Mutations at the interface of a nanobody with a DUF4160 domain-containing protein

The nanobody covered a patch of its target, a DUF4160 domain-containing protein, made up of a short loop, the strands on either side of it and a neighbouring helical surface. Both its complementarity-determining regions (CDRs) and its framework took part. All structures and binding outcomes described here were predicted by computation, and none was measured.

Target sequence: MPTVFRADGFRFFFYSNEGDPREPVHIHVMKGDGEAKFWLHPVSVARSSGFDARTQRRLAVLVAENASVIEKAWHDHFRD

Starting nanobody: EVQLVESGGGLVQAGGSLRLSCAASGFTVSDYNMGWYRQAPGKQRVVVASILRDGFAVYANSVKGRFTISRDNAKNTVYLQMNSLKPEDTAVYYCARNDHTPHYGRTSWGQGTQVTVSS

Structure prediction before any mutation:
Amino acid sequence: MPTVFRADGFRFFFYSNEGDPREPVHIHVMKGDGEAKFWLHPVSVARSSGFDARTQRRLAVLVAENASVIEKAWHDHFRD
Amino acid sequence: EVQLVESGGGLVQAGGSLRLSCAASGFTVSDYNMGWYRQAPGKQRVVVASILRDGFAVYANSVKGRFTISRDNAKNTVYLQMNSLKPEDTAVYYCARNDHTPHYGRTSWGQGTQVTVSS
Repeated sequence: MPTVFRADGFRFFFYSNEGDPREPVHIHVMKGDGEAKFWLHPVSVARSSGFDARTQRRLAVLVAENASVIEKAWHDHFRD
Repeated sequence: EVQLVESGGGLVQAGGSLRLSCAASGFTVSDYNMGWYRQAPGKQRVVVASILRDGFAVYANSVKGRFTISRDNAKNTVYLQMNSLKPEDTAVYYCARNDHTPHYGRTSWGQGTQVTVSS
């Protein structure tokens, strides 16, 4: 599970095999028992478990702020 | 049928303002996460702003403090207010809708509207 970046104690990463079948670009995030999935087109919560609404909003901010890094890493990793 | 029609682009001097509109039909904008993306010549399409279903807005760092995404549910329209425009903001701007299912995050795009900022 390659880590793309870390911020505010959250780990943002891809699962190794998510390019087959290819989903649209997305990123997973975890901290403690919490995990979530975010789409990038546009930035939005796909699903979340163990994070409250305030945390989900903070995560959406972090995804939008780092979207260029995430998209570049996605294309490099999955050979988009 | 789902349609997204962008308008409000044009030529503007640096430091100026524009307001982009995305008129939606075939769905209700408040039921979806909506966003604006832009593509400069020779570059990849990149995020500008998103407005979540609950109305919370997020922004790329390059536009924070200058751009505001909003929506008018009565008009079924999403807006991008662009202030303090810079030549770097020159791009085709696209409105986007995401499917709201966890497994089918397909994106519907408009045809785009050109924004050109002259120095």

Residues are numbered sequentially along each chain, not by an antibody scheme. At the start, the binder's Tyr37, Thr107 and Ser50 formed hydrogen bonds to the backbone of the target loop at Leu40, His41 and Val43, respectively. The binder's Phe56 and Val58 lay against the helical surface, where its Asp54 and Lys64 formed salt bridges with target Arg57 and Glu65. Each round mutated the best design so far, called the template.

In round 1, the CDR3 mutations Gly105Tyr and Thr107Gln were predicted to diminish binding. Gly105 had only grazed target Pro24 and Trp39, whereas Thr107 had rested on target His41 and bonded to its backbone. The variant could not be placed reliably. A longer side chain at 107 may have broken that bond, but the two effects could not be separated.

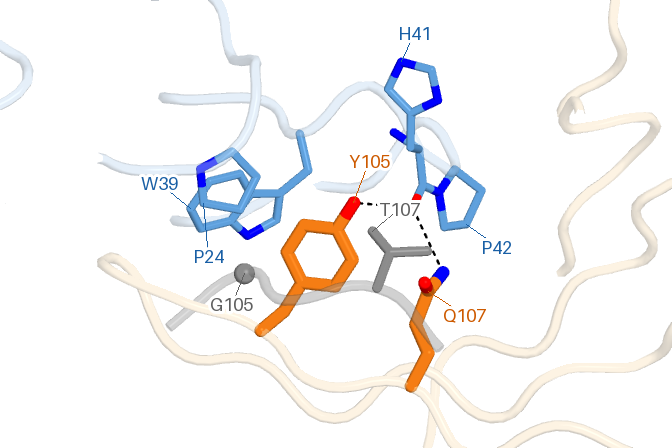
Gly105Tyr and Thr107Gln, with old side chains in gray, new ones in orange and target Pro24, Trp39, His41 and Pro42 in blue. Dashes in these pictures mark polar contacts in a single prediction; the text counts only contacts that most of the models share.

Round 2 introduced Arg106Lys in CDR3, which scored about level with the template and was not kept. The arginine had brushed target Pro24, and the lysine made no lasting contact, suggesting that the interface depended little on which basic residue sat here.

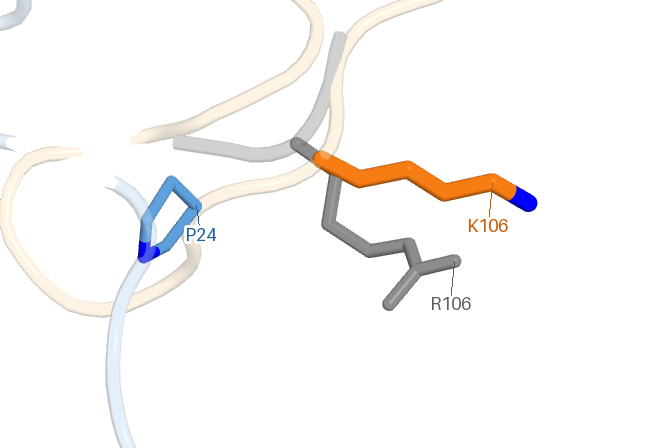
Arg106Lys beside target Pro24.

With Ala96Leu and Gly105Trp in CDR3, in round 3, the modelled interface improved greatly. Alanine had scarcely reached target Pro42, while leucine packed against both His41 and Pro42, plausibly filling space beside their rings. The tryptophan spread over target Glu23, Pro24 and Trp39, and the binder's Thr107 lost its packing on His41. This round alone could not assign the gain to either mutation, and the double mutant became the template.

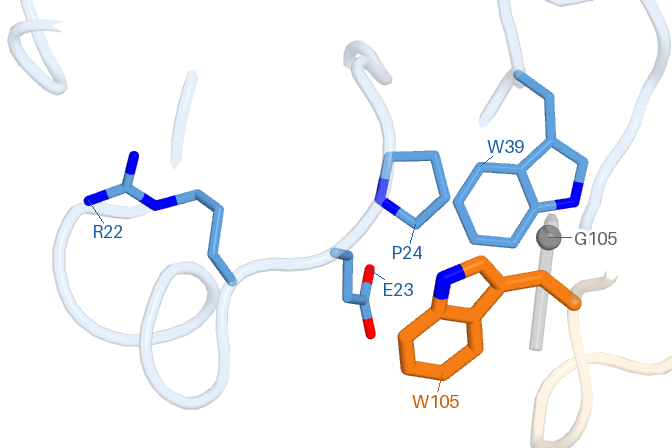
Gly105Trp with target Arg22, Glu23, Pro24 and Trp39.

Round 4 combined Asn98Leu and His100Asn in CDR3 and scored far below the template. Asn98 had bonded to the backbone of target His41 and leaned on Pro42, while His100 had no stable contact. No dependable binding arrangement emerged, although the earlier contacts pointed to position 98 as the likelier cause.

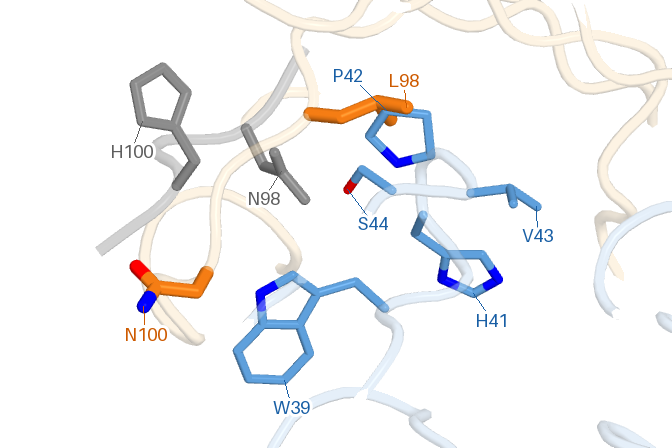
Asn98Leu and His100Asn, overlaid on the template's pose, with target Trp39, His41, Pro42, Val43 and Ser44.

Asn98Leu alone, in round 5, was predicted to diminish binding sharply. Its placement was again uncertain, so this mutation was enough to cause such a loss. Leucine is close to asparagine in size but has no amide for hydrogen bonding, which suggested that this part of the target loop needed a polar partner.

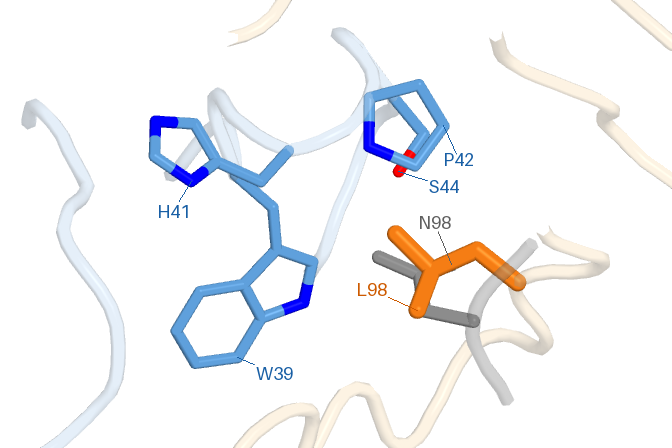
Asn98Leu near target Trp39, His41, Pro42 and Ser44.

In round 6, Ser50Asp in CDR2 made the modelled interface deteriorate severely. Serine had sat against target Val43 and bonded to its backbone, and the aspartate variant gave no trustworthy complex. A carboxylate is larger than a hydroxyl, is costly to bury and normally cannot donate a hydrogen bond, any of which could explain the loss.

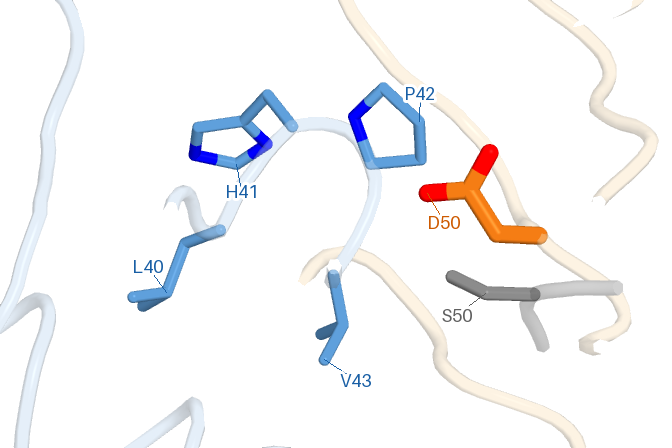
Ser50Asp beside target Leu40, His41, Pro42 and Val43.

Round 7 applied the CDR3 reversion Trp105Gly, which was predicted to boost binding. Packing on target Glu23, Pro24 and Trp39 gave way to faint contact with the latter two. Elsewhere, the binder's Thr107 settled back on target His41, and its Tyr37 gained a hydrogen bond to target Glu71. The bulky ring may have kept the rest of the binder from seating well. This variant became the template. Because it differed from the start only by Ala96Leu, the gain in round 3 could now be credited to the leucine.

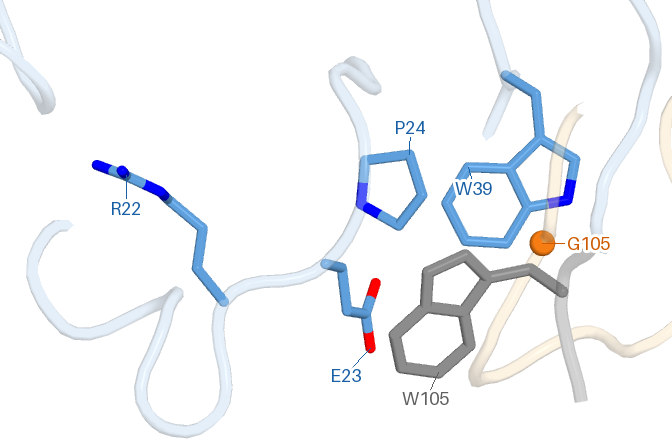
Trp105Gly with target Arg22, Glu23, Pro24 and Trp39.

Leu52Glu in CDR2 and Pro102Leu in CDR3, paired in round 8, scored far below the template. Leu52 had packed against target Ser44, and the backbone of Pro102 had bonded to target Lys37. The new contacts could not be established. A charge at the interface or the loss of proline's rigidity might each have been responsible.

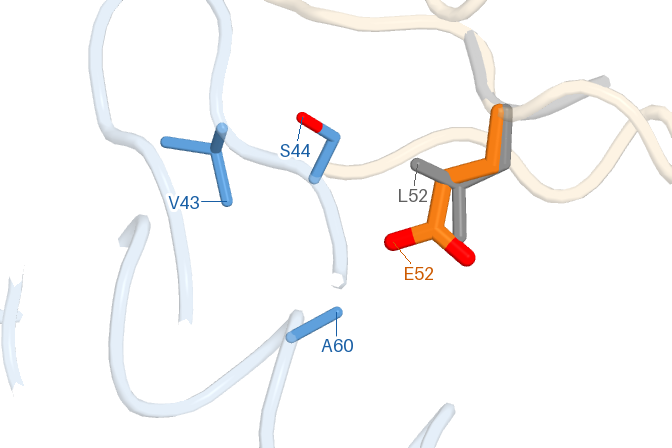
Leu52Glu, overlaid on the template's pose, with target Val43, Ser44 and Ala60.

In round 9, Leu52Trp left predicted binding essentially unchanged. Tryptophan kept the contact with target Ser44, reached Val45, Arg57 and Ala60, and bonded to the backbone of Val43. However, the binder's Tyr37 lost its bond to target Glu71, and its Phe56 came away from target Val61. Gains and losses apparently cancelled, and leucine was retained.

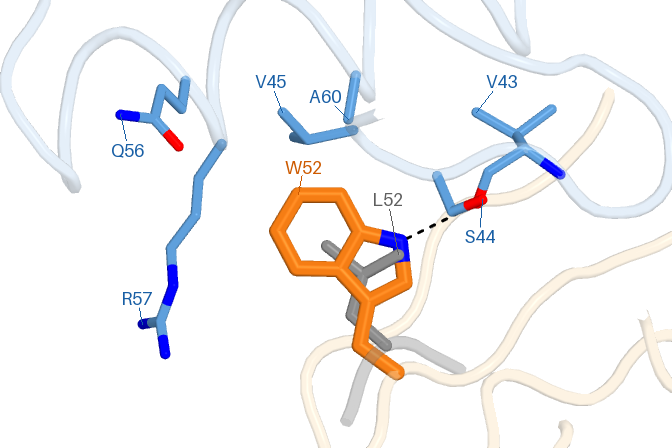
Leu52Trp among target Val43, Ser44, Val45, Gln56, Arg57 and Ala60.

Round 10 joined Tyr59Asn in CDR2 with Gly105Ile in CDR3, and the modelled interface deteriorated markedly. Position 59 only skimmed target Ala64 and Glu65 before and after. Isoleucine packed against target Pro24, but the binder lost the bond from Tyr37 to target Glu71 and the packing of Lys64 on target Glu65. Bulk at 105 may again have been unfavourable, though a supporting role for Tyr59 could not be excluded.

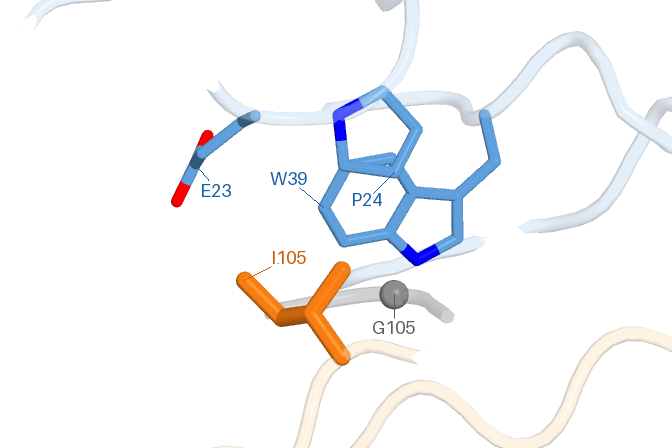
Gly105Ile near target Glu23, Pro24 and Trp39.

Ser50Leu in CDR2, in round 11, was predicted to diminish binding greatly. Leucine still touched target Val43 but lacked the bond to its backbone, and the nanobody shifted. The binder's Tyr37 gained contacts with target Pro42 and Val43, and its Arg45 backbone bonded to target His41. In exchange, its Asn33 and Val47 left target Ser44 and Ala67, and the bond to Glu71 disappeared. Together with round 6, this implied that position 50 needed a small hydrogen-bonding side chain.

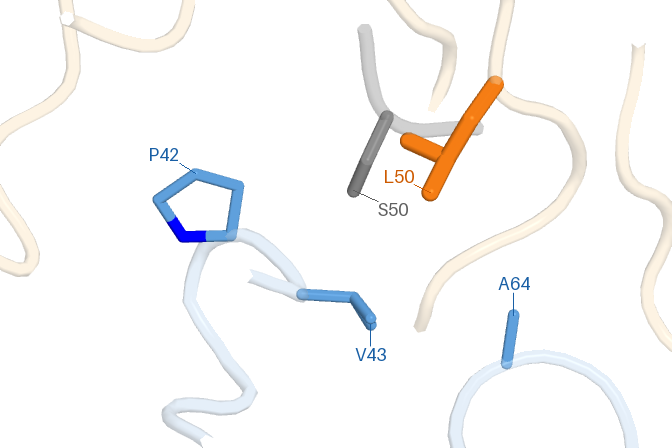
Ser50Leu with target Pro42, Val43 and Ala64.

In round 12, Leu96Phe in CDR3 scored far below the template. Leucine had fitted against target His41 and Pro42, whereas the phenylalanine variant had no well-defined position on the target. The space seemed too large for alanine to fill yet too tight for a rigid aromatic ring.

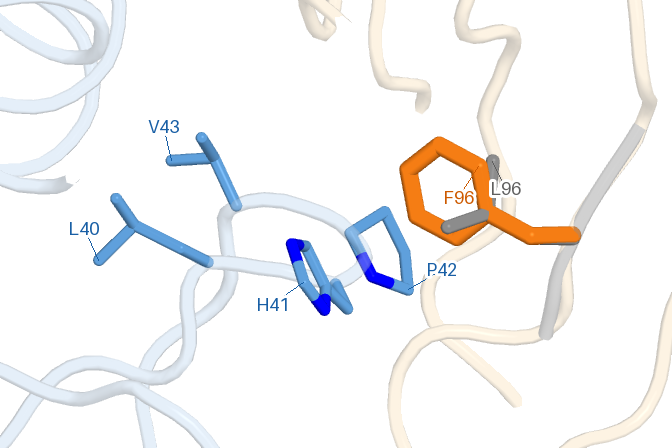
Leu96Phe, overlaid on the template's pose, with target Leu40, His41, Pro42 and Val43.

Round 13 brought Leu96Ala and Pro102Gly into CDR3, and the modelled interface deteriorated sharply. Alanine kept only a marginal contact with target Pro42, and glycine lost the backbone bond to target Lys37. New packing of the binder's Tyr37 and Gln44 on target Pro42 and His75 did not compensate, and the bond to Glu71 was lost. Removing the leucine probably explained much of the decline, leaving the share of a more flexible position 102 unknown.

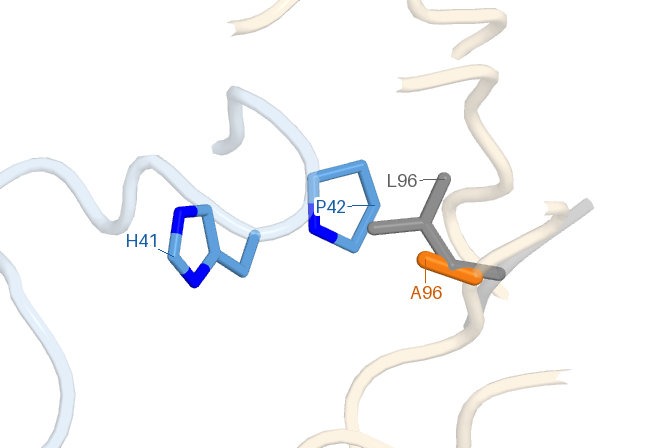
Leu96Ala beside target His41 and Pro42.

Phe56Leu in CDR2, in round 14, was predicted to diminish binding. The ring had covered target Arg57 and Val61, but leucine reached only Arg57, and the binder's Leu52 lost touch with target Ser44. A broad aromatic face appeared to span these successive helical turns better than a smaller aliphatic group.

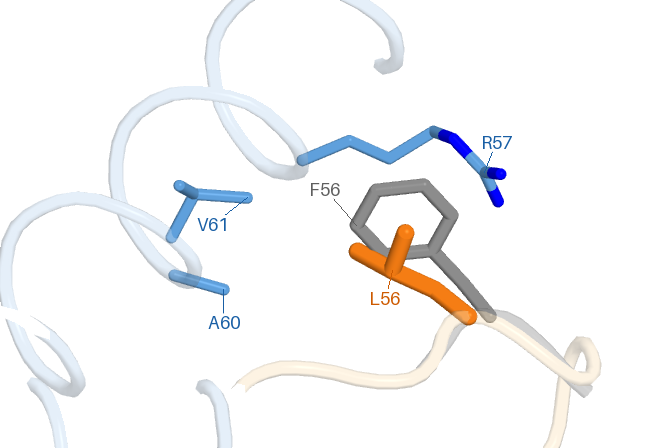
Phe56Leu against target Arg57, Ala60 and Val61.

In round 15, Val58Tyr in CDR2 scored far below the template. Valine had nestled among target Val43, Ala60, Val61 and Ala64, a nonpolar site between loop and helix. No reliable complex was obtained with tyrosine, which was probably too large for it.

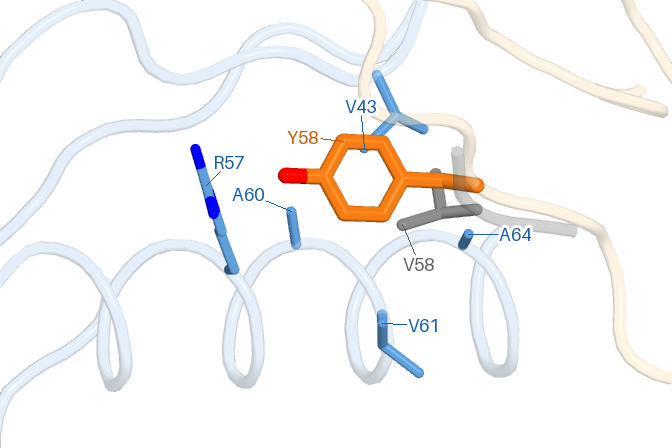
Val58Tyr with target Val43, Arg57, Ala60, Val61 and Ala64.

With Gly35Ala in CDR1, in round 16, the modelled interface deteriorated severely. Glycine had made only glancing contact with target Pro42, and the variant's placement was uncertain, so the contacts did not explain the result. There may have been no room even for a methyl group.

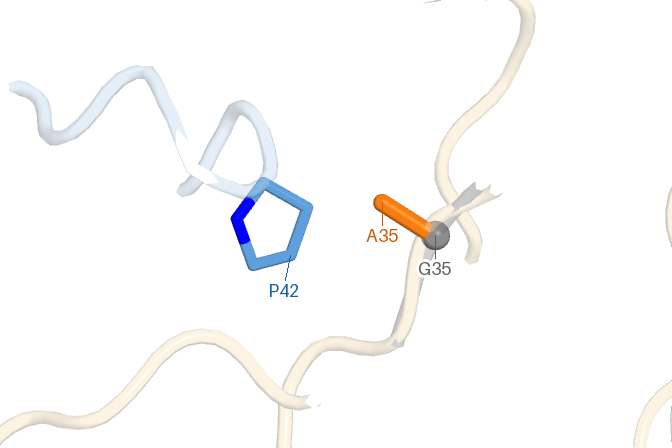
Gly35Ala, overlaid on the template's pose, beside target Pro42.

Round 17 introduced Val58Asn in CDR2, which was predicted to diminish binding steeply. Valine's packing with target Val43, Ala60, Val61 and Ala64 gave way to no clear arrangement. Since asparagine is of similar size, the likely problem was a polar amide in nonpolar surroundings. Taken with round 15, this suggested that both size and hydrophobicity mattered.

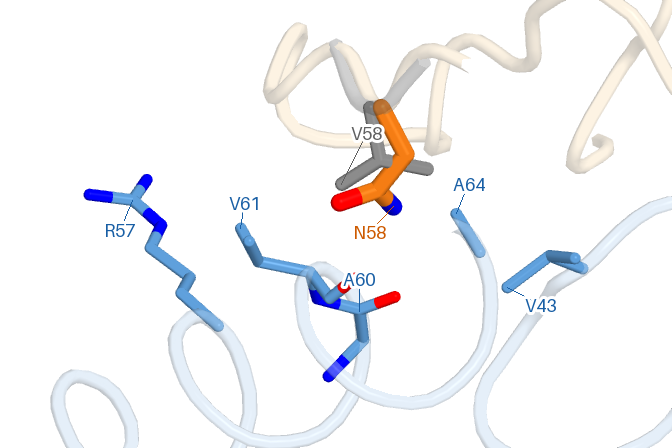
Val58Asn, overlaid on the template's pose, with target Val43, Arg57, Ala60, Val61 and Ala64.

In round 18, Met34Trp in CDR1 and Tyr59Trp in CDR2 scored about the same as the template and were not adopted. Before and after, position 34 only grazed target Pro42, and position 59 only grazed Ala64 and Glu65. Both side chains probably pointed away from the closely packed part of the interface.

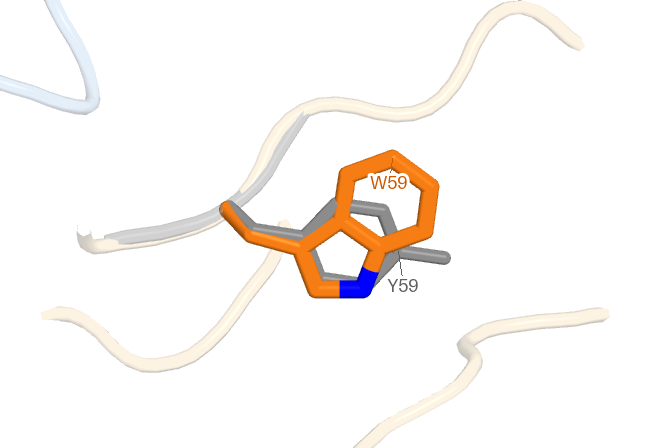
Tyr59Trp, with no target residue near enough to be drawn.

The best design was the template from round 7, which carried Ala96Leu as its only mutation. It scored far above the starting nanobody, and its interface was predicted with moderate confidence.

Final nanobody: EVQLVESGGGLVQAGGSLRLSCAASGFTVSDYNMGWYRQAPGKQRVVVASILRDGFAVYANSVKGRFTISRDNAKNTVYLQMNSLKPEDTAVYYCLRNDHTPHYGRTSWGQGTQVTVSS

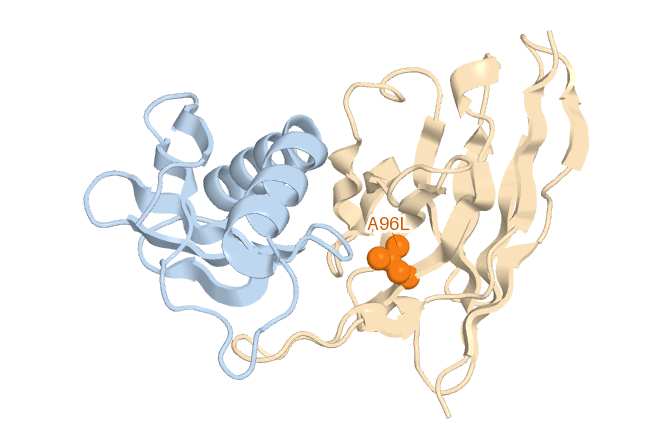
The final complex, with the target in pale blue, the nanobody in pale orange and the Ala96Leu side chain as orange spheres.

Overall, the predictions favored a binder that fitted closely around the target loop from Leu40 to Val43. They preferred a medium aliphatic side chain at binder position 96, a small hydroxyl at 50 and a polar amide at 98, which in the final model bonded to target Ser44. The binder's Tyr37 and Thr107 also held the loop backbone, and Pro102 bonded to target Lys37, although none was mutated alone. On the helical surface, the predictions favored an aromatic ring at binder position 56 and a compact hydrophobic residue at 58, flanked by the untested salt bridges of Asp54 and Lys64.

The changes to avoid, by these predictions, were even a methyl group at binder position 35, charge or bulk at 50, a large or polar residue at 58, an aromatic ring at 96 and a nonpolar replacement at 98. Glycine was preferred at 105, and tryptophan at 52 brought no net benefit. Filling the small gap beside target His41 and Pro42 did more for predicted binding than adding large side chains elsewhere.